# A helical minibinder on the basic face of an HNH nuclease domain

The surface covered by the binder was rich in arginine and lysine, carried on short strands and the loops around them. Beside these positive charges lay a loop presenting a threonine, an aspartate and a leucine. The target was an HNH nuclease domain-containing protein from Pseudomonadota, and the sequence used may represent just one domain of it.

Target sequence: MSDHFTIKDQSLLWYEEILESHLAEAEQKVDELLADTTVDDNGCKVTDTKGPRRVRFNGKSDRAYRFVLAVRSNYAPSTDELVRHRCHNRLCVNPEHLLFGSRLDNWLDEVDRKANGPGSHLL

The starting design was a helical minibinder of 72 residues: NRILEEMREIFRELIEIIDELGLSRETLHEIYVIANRFMNSFEDAHPELYEGEEDYNPYDELESYLEERILQ

The two are predicted to dock like this:
């Protein structure tokens, strides 16, 4: 128990528990979420909601697209890790269209630094 | 729920303020984390306000605004 010396991220703790102790139920929840979508011309799996759908699981909730990505990637995100929709459709829950954005930002920053050195990018 | 609707209106006003300030991506990311932690804690403390409203998110407009500007 390390609660005295560290403050653990609520998102990380929740997803770690899901992946370690509730994976089968979470995978079924993902299947249900994906089945309750309409597939559009771009392959987006779109929920019939006005804003991004939320999912409640194991006493907490999150955006459905983040839950789907975390479970399908077997990865527990911290609160500071955003999800980038490659399709630019925030209603899409198709994991093939989703990336954890902090990882992409790190990669894009490294590409920009290498291309321009210590200076501004042409963009 | 009326309380959740009032929170949505407050977050809309916050978007206007943030937009006027021209904040850095780092500061916007910090605001994003704080707002998400607040909303998670609020939902844990007041689940009764979400009864019958599982897909309601008073934060979604602010969340979208911040994500779009952080991820640019």
């Amino acid at each position: 128990m390390s609660d005295h010396f560290t403050i653990k991220d609520q998102s990380l703790l929740w997803y770690e528990e899901i992946l370690e102790s509730h994976l089968a139920e979470a995978e079924q929840k993902v299947d249900e979420l994906l089945a309750d979508t309409t597939v559009d011309d771009n392959g987006c799996k779109v929920t019939d909601t006005k804003g991004p759908r939320r999912v409640r699981f194991n006493g907490k909730s999150d955006r459905a697209y983040r839950f789907v990505l975390a479970v399908r990637s077997n990865y527990a995100p911290s609160t500071d890790e955003l999800v980038r929709h490659r399709c630019h459709n925030r209603l899409c829950v198709n994991p093939e269209h989703l990336l954890f954005g902090s990882r992409l930002d790190n990669w894009l920053d490294e590409v920009d630094r290498k291309a321009n050195g210590p200076g501004s990018h042409l963009l | 729920n009326r309380i959740l609707e009032e929170m949505r209106e407050i977050f809309r006003e916050l978007i206007e303020i943030i937009d006027e300030l021209g904040l850095s991506r780092e500061t916007l990311h910090e605001i994003y984390v704080i707002a998400n932690r607040f909303m998670n804690s609020f939902e844990d403390a007041h689940p009764e306000l979400y009864e019958g409203e599982e897909d309601y998110n008073p934060y979604d407009e602010l969340e979208s605004y911040l994500e779009e500007r952080i991820l640019q």

All structures and effects on binding described here were computed, and none was tested by experiment.

The binder's second helix ran from the target's Asp80 loop to its Arg54, Arg56 and Lys60, while the third helix faced target Arg63, Arg90, Leu82 and Arg84. Each variant was compared with the parent sequence, meaning the best design up to that point. Edits always refer to the binder.

## The helices facing target Arg63 and Leu82

With E63Y, the modelled interaction got weaker. Binder Glu63, on the third helix, had lain against target Arg63 and formed salt bridges with it and with Arg90. The tyrosine variant could not be placed reliably on the target, so its contacts were unknown. The edit both removed a charge and added a large ring, and the ring may have been hard to accommodate beside the arginines.

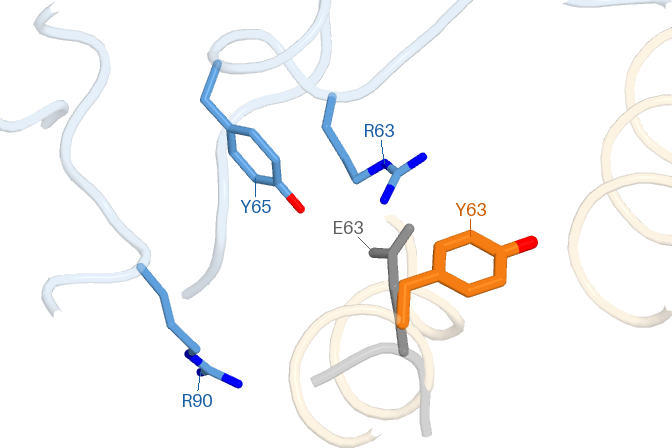
E63Y near target Arg63, Tyr65 and Arg90, with the old side chain in gray, the new one in orange and the target's residues in blue. These views use one predicted model apiece and draw its polar contacts as dashes; the discussion ignores those that don't recur across predictions.

A variant combining Y32L, E43Q and L71K underperformed badly in silico. In the parent, binder Tyr32 hydrogen-bonded to target Arg63 and rested on Leu82. Binder Glu43 paired with target Arg54 and Arg56 and hydrogen-bonded to Ser61, while binder Leu71 lay against target Leu82 and Arg84. The edits removed a hydroxyl, a negative charge and a hydrophobic side chain at once. No dependable binding mode emerged, and the loss could not be assigned to any one of them.

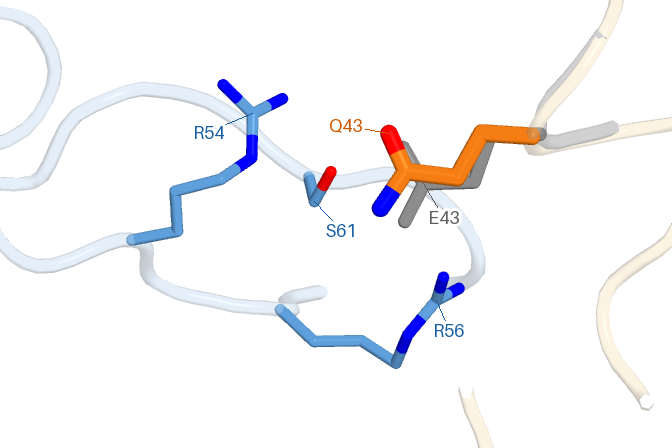
E43Q with target Arg54, Arg56 and Ser61, the variant overlaid on the earlier design's pose.

Predicted affinity decreased sharply with H29W, R37K and E63D together. Binder His29, on the second helix, had touched target Asp80 and hydrogen-bonded to its backbone, and binder Arg37 had paired with target Asp9 and rested on Thr79. Lysine at 37 and aspartate at 63 kept the original charges with altered reach, whereas tryptophan at 29 added considerable bulk. Any of these could have disturbed the fit, but the modelled complex was too uncertain to tell.

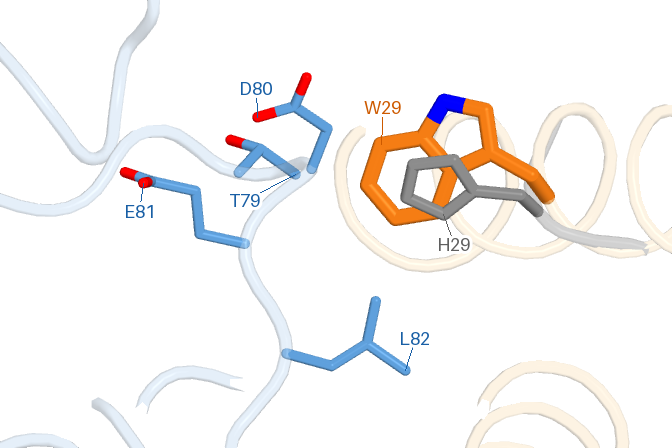
H29W beside target Thr79, Asp80, Glu81 and Leu82, the variant superimposed on the earlier design's pose.

The variant carrying Y32W, E43I and I70Q was expected to be a much weaker binder. Tryptophan kept an aromatic ring at 32 but lacked the hydroxyl suited to target Arg63. Isoleucine at 43 could form no salt bridges, and glutamine put a polar group where binder Ile70 had met target Leu82. Each was a plausible liability, though the unresolved placement of the variant left their shares unknown.

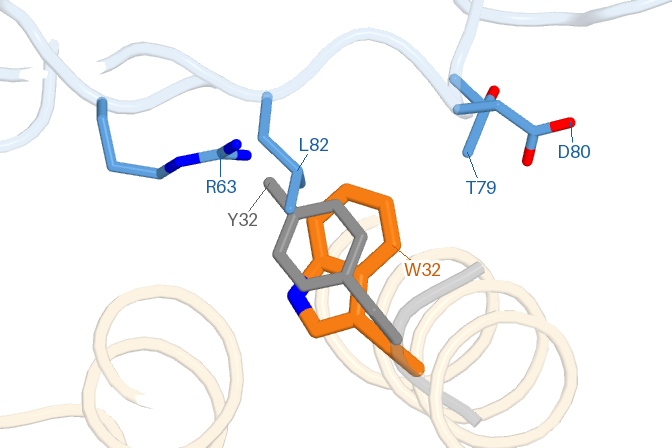
Y32W with target Arg63, Thr79, Asp80 and Leu82.

L71K on its own greatly weakened the modelled interaction. Near the end of the third helix, Leu71 had made side-chain contact with target Leu82 and Arg84, and its backbone had hydrogen-bonded to Arg84. No trustworthy pose was found with lysine, which probably gave poorer hydrophobic contact and brought a positive charge toward an arginine. This edit alone could have accounted for the earlier result with Y32L and E43Q, without showing those two to be harmless.

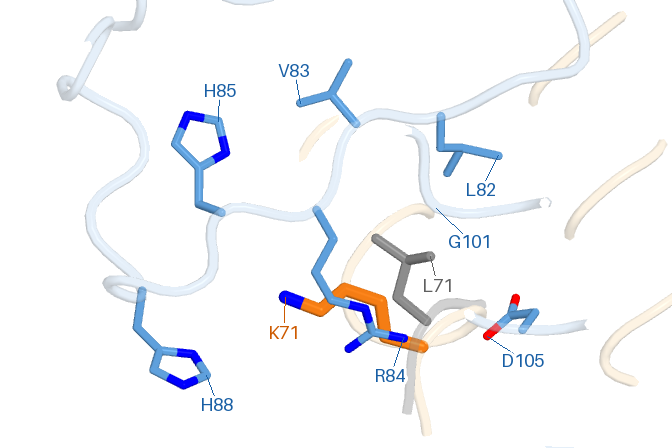
L71K near target Leu82, Val83, Arg84 and Gly101, the variant overlaid on the earlier design's pose.

Y32P brought a large decrease in predicted affinity. Proline could neither reproduce the tyrosine's hydrogen bond to target Arg63 nor cover Leu82 as the ring had. Lacking a backbone amide hydrogen, it may also have distorted the second helix. The variant's position on the target was uncertain, so lost contacts and disturbed structure could not be told apart.

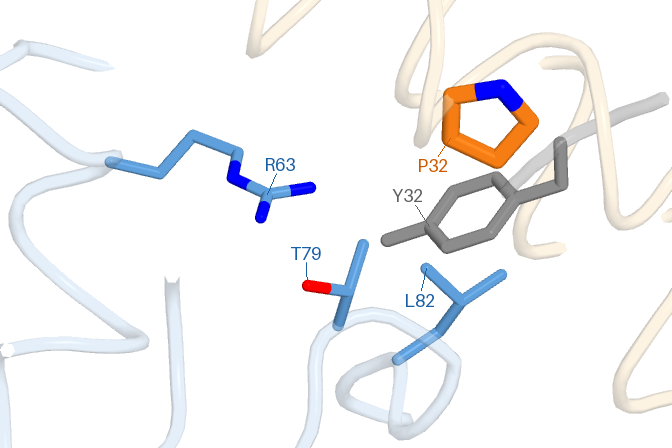
Y32P with target Arg63, Thr79 and Leu82.

The H29K variant underperformed in silico. A lysine might seem a natural partner for target Asp80, but His29 had hydrogen-bonded to that residue's backbone and lain against it. The model gave no secure placement for the variant. A reasonable inference was that this site suited the size and hydrogen-bonding geometry of histidine more than it needed a positive charge.

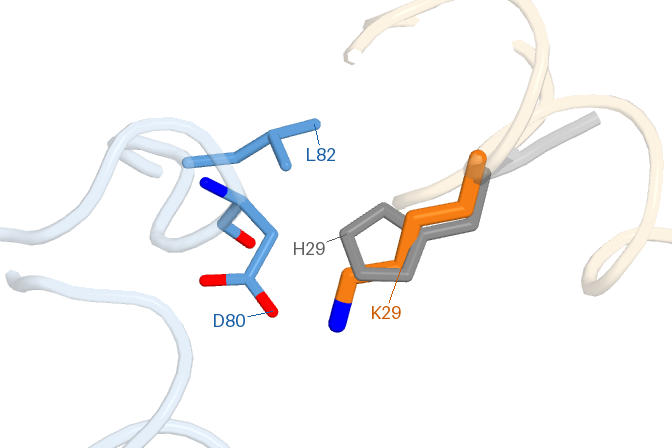
H29K beside target Asp80 and Leu82.

When Y32R was paired with E43Y, the modelled interaction got far weaker. Arginine replaced the hydrogen-bond partner of target Arg63 with a like charge, and tyrosine removed the carboxylate facing target Arg54 and Arg56. Both edits made the binder less complementary to a basic surface, although neither was isolated and no convincing complex was obtained.

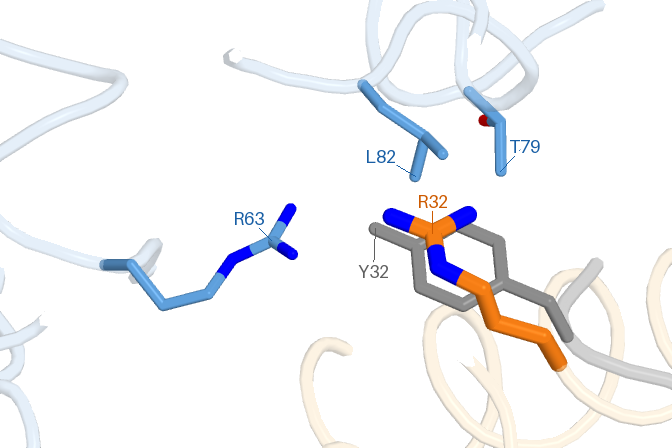
Y32R with target Arg63, Thr79 and Leu82.

L71D was expected to give a weaker binder. Aspartate offered an opposite charge to target Arg84, yet this variant also lacked a reliable pose. Its penalty was smaller than that of lysine, as the neighboring arginine might suggest. Since both charges lost to leucine, hydrophobic contact around target Leu82 appeared to be what mattered. The starting design remained the parent sequence.

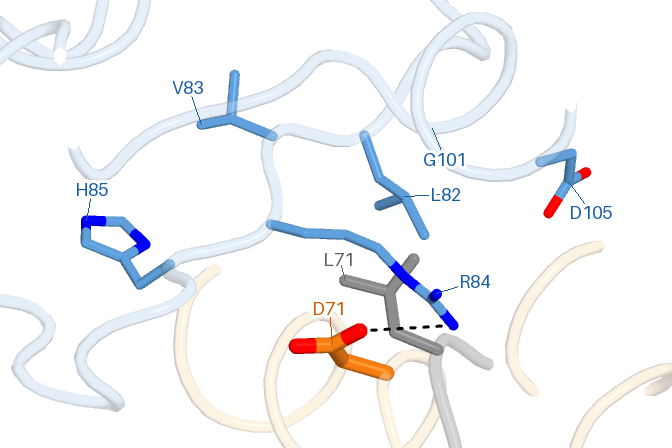
L71D near target Leu82, Val83, Arg84 and Gly101.

Predicted affinity increased with E63S. Serine gave up the glutamate's salt bridges to target Arg63 and Arg90 but still lay against Arg63. Elsewhere, binder Asp60 gained a salt bridge with target Arg54 and contact with Arg63, and binder Glu67 came to rest on target Tyr65, while binder Arg37 lost its pairing with target Asp9. A small side chain may have let the third helix settle more favorably, which would also fit the result with bulky tyrosine. E63S was carried forward.

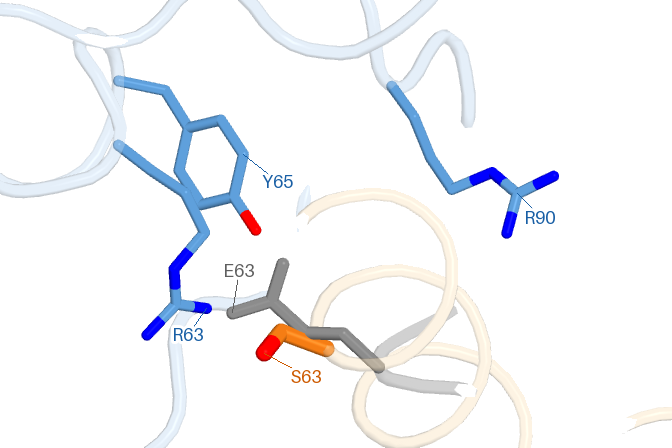
E63S with target Arg63, Tyr65 and Arg90.

## The flanks of the site, from target Lys60 to His88

D44S left predicted affinity essentially unchanged. Binder Asp44, on the second helix, had formed a salt bridge with target Lys60, which the serine only grazed. The pair seemed to contribute little, as often happens when a salt bridge competes with water. The parent sequence kept its aspartate.

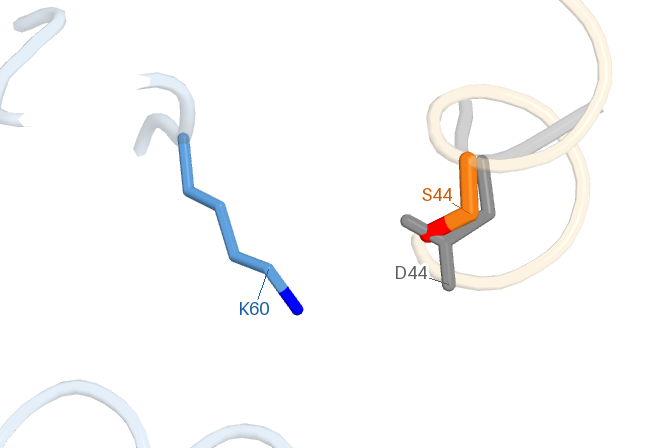
D44S beside target Lys60, with the old binder overlaid on the new pose.

The double variant R37N and N57R outperformed the parent in silico. Binder Arg37 had by then been making only marginal contact with target Thr79, and the shorter asparagine hydrogen-bonded to it. In the loop before the third helix, binder Arg57 lay against target Arg54 as Asn57 had, but placed a positive charge close to Arg54 and Arg56. The new hydrogen bond may have outweighed that repulsion, or the arginines may have stacked tolerably. Neither edit was tested alone, and both entered the parent sequence.

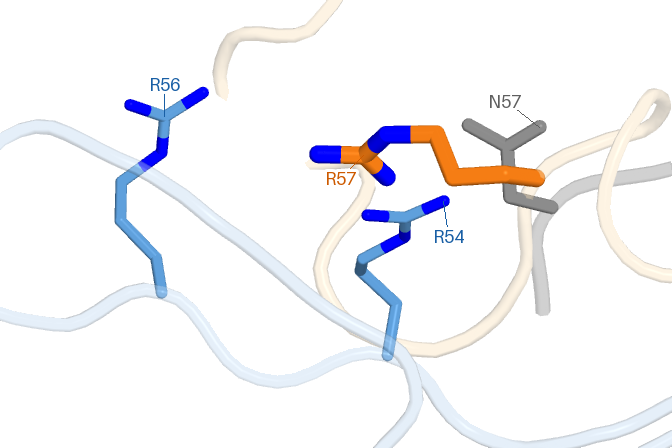
N57R with target Arg54 and Arg56.

With E67D and E68L, the variant was expected to be a far weaker binder. Binder Glu67 had been extensively engaged, pairing with target Arg63, hydrogen-bonding to Tyr65 and the Val83 backbone, and lying against Tyr65, Leu82 and Val83. Aspartate, shorter by one methylene, may have been unable to span these partners. Leucine at 68 also could not keep the hydrogen bond from binder Glu68 to target His88. The resulting pose was too doubtful to separate the effects.

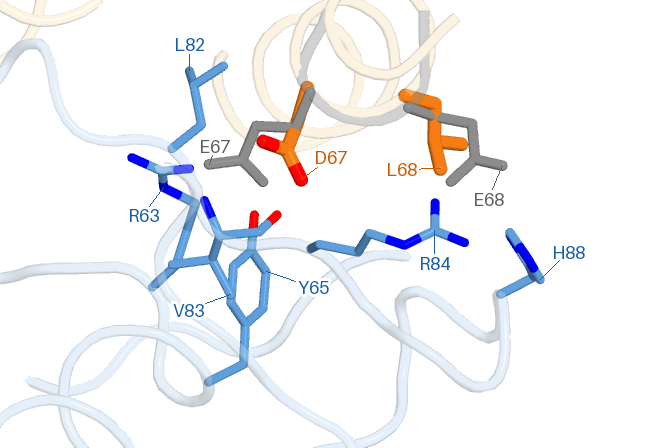
E67D and E68L near target Arg63, Tyr65, Leu82, Val83 and His88, the variant superimposed on the earlier design's pose.

The modelled interaction got weaker with N40D. Binder Asn40, on the second helix, had only brushed target Gln10, and the aspartate found no consistent partner. Binder Glu43 meanwhile lost its salt bridge with target Arg56. The added charge may have unsettled the nearby glutamate in this parent, though the contacts at position 40 explained little themselves.

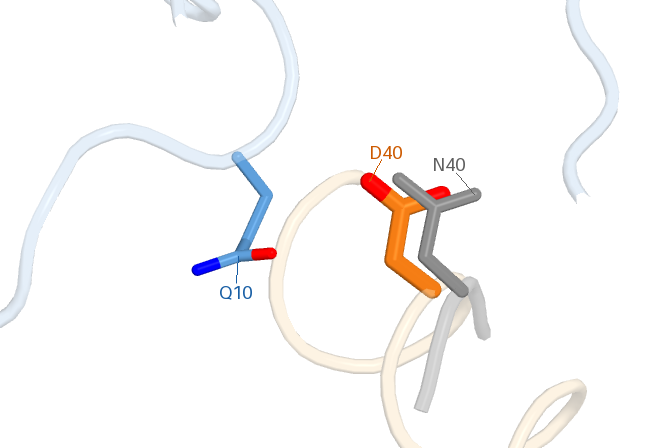
N40D near target Gln10.

## The binder loop along target Lys50 to Arg54

Combining V33R, Y56I and Q72D caused a steep decrease in predicted affinity. Binder Val33 had rested on target Asp80, and binder Tyr56 had covered target Lys50 and Gly51, while the terminal Gln72 had no lasting contact. Arginine might have crowded the site at 33 despite its complementary charge, and branched isoleucine might have fitted poorly where a flat ring had lain over glycine. Without a credible pose, both remained conjectures.

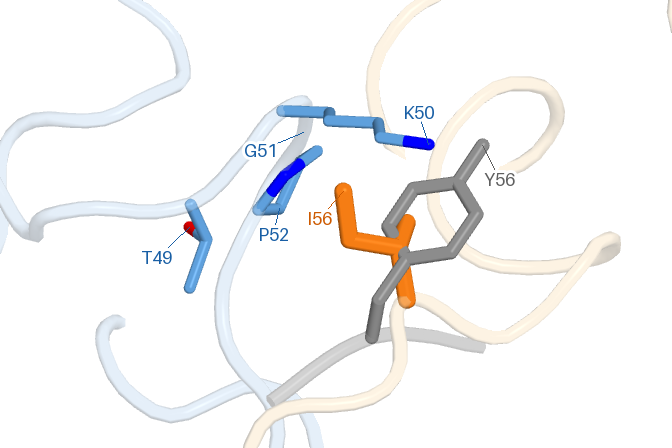
Y56I with target Thr49, Lys50, Gly51 and Pro52.

E53M was expected to make a stronger binder. Neither glutamate nor methionine at this loop position touched the target consistently. Nearby, however, binder Asp55 gave up contact with target Thr49 and gained a backbone-to-backbone hydrogen bond with Arg54. The benefit was probably indirect, perhaps through a change in the loop's preferred shape. The methionine was retained.

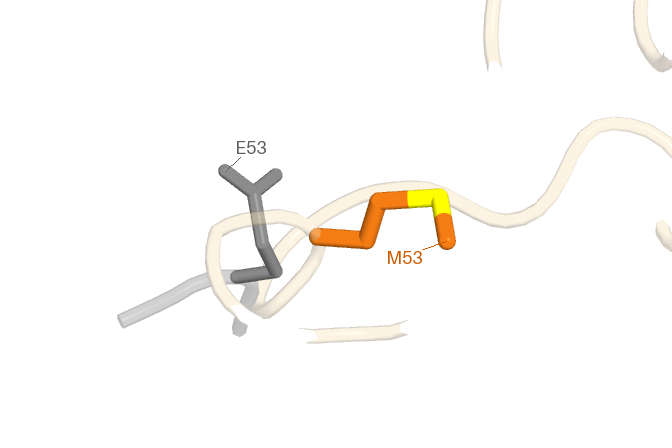
E53M, with no target residue close enough to be drawn.

Predicted affinity increased with A35L, N40D and D55E together. Binder Glu55 kept the backbone hydrogen bond to target Arg54 and added a salt bridge with Arg53, plausibly through its longer reach. Binder position 35 had no stable target contact before or after. Position 40 went from skimming target Arg54 to skimming Gln10 and Lys60, and binder Glu43 lost its hydrogen bond to target Ser61. The new salt bridge was an attractive explanation, but it was not isolated. All three edits were kept, including N40D, which had been unfavorable alone in an earlier parent.

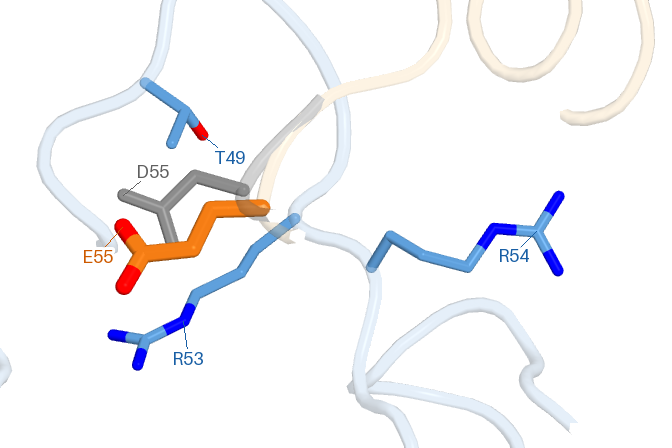
D55E with target Thr49, Arg53 and Arg54.

The pairing of D44S and Y56E underperformed by a wide margin in silico. Serine again removed the charge facing target Lys60, and glutamate replaced the ring lying on target Lys50 and Gly51. No well-defined complex resulted. Because D44S had been neutral in an earlier parent, loss of Tyr56 was the likelier cause, suggesting that a charge opposite to Lys50 could not substitute for aromatic contact.

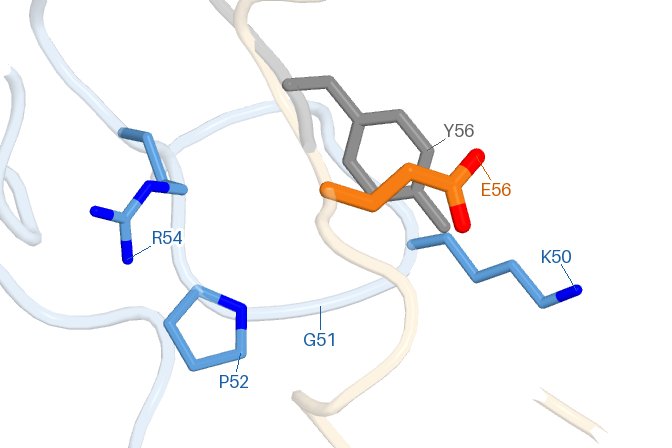
Y56E near target Lys50, Gly51, Pro52 and Arg54.

## The interface as a whole

The best design carried A35L, R37N, N40D, E53M, D55E, N57R and E63S. It far outperformed the starting design in silico, and its interface was modelled with confidence.

Final sequence: NRILEEMREIFRELIEIIDELGLSRETLHEIYVILNNFMDSFEDAHPELYEGMEEYRPYDELSSYLEERILQ

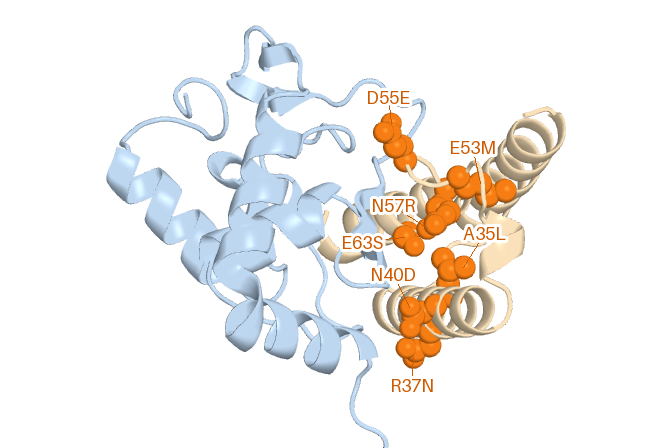
The final complex, with the target in pale blue, the binder in pale orange and side chains that differ from the start as orange spheres.

The predictions favored a binder that covered target Leu82 with His29, Tyr32, Ile70 and Leu71. Single edits supported histidine at 29 against the target's Asp80 backbone and a hydrophobic residue at 71. Tyrosine at 32 was preferred to every replacement, although only proline was tried alone. Combined edits suggested, less directly, keeping Val33 and an aromatic ring at 56 over target Lys50 and Gly51.

On the basic surface, the favored design placed binder Glu67 at target Arg63, Asp60 at Arg54, Glu43 at Arg56 and Glu55 at Arg53, with the backbone of residue 55 also bonded to Arg54. Charge alone was a poor guide, since a small neutral serine was preferred at 63 and the salt bridge at 44 appeared dispensable. The predictions argued against a bulky ring at 63, proline at 32, lysine at 29 and either charge at 71, and more tentatively against shortening Glu67 or trading Tyr56 for a charge.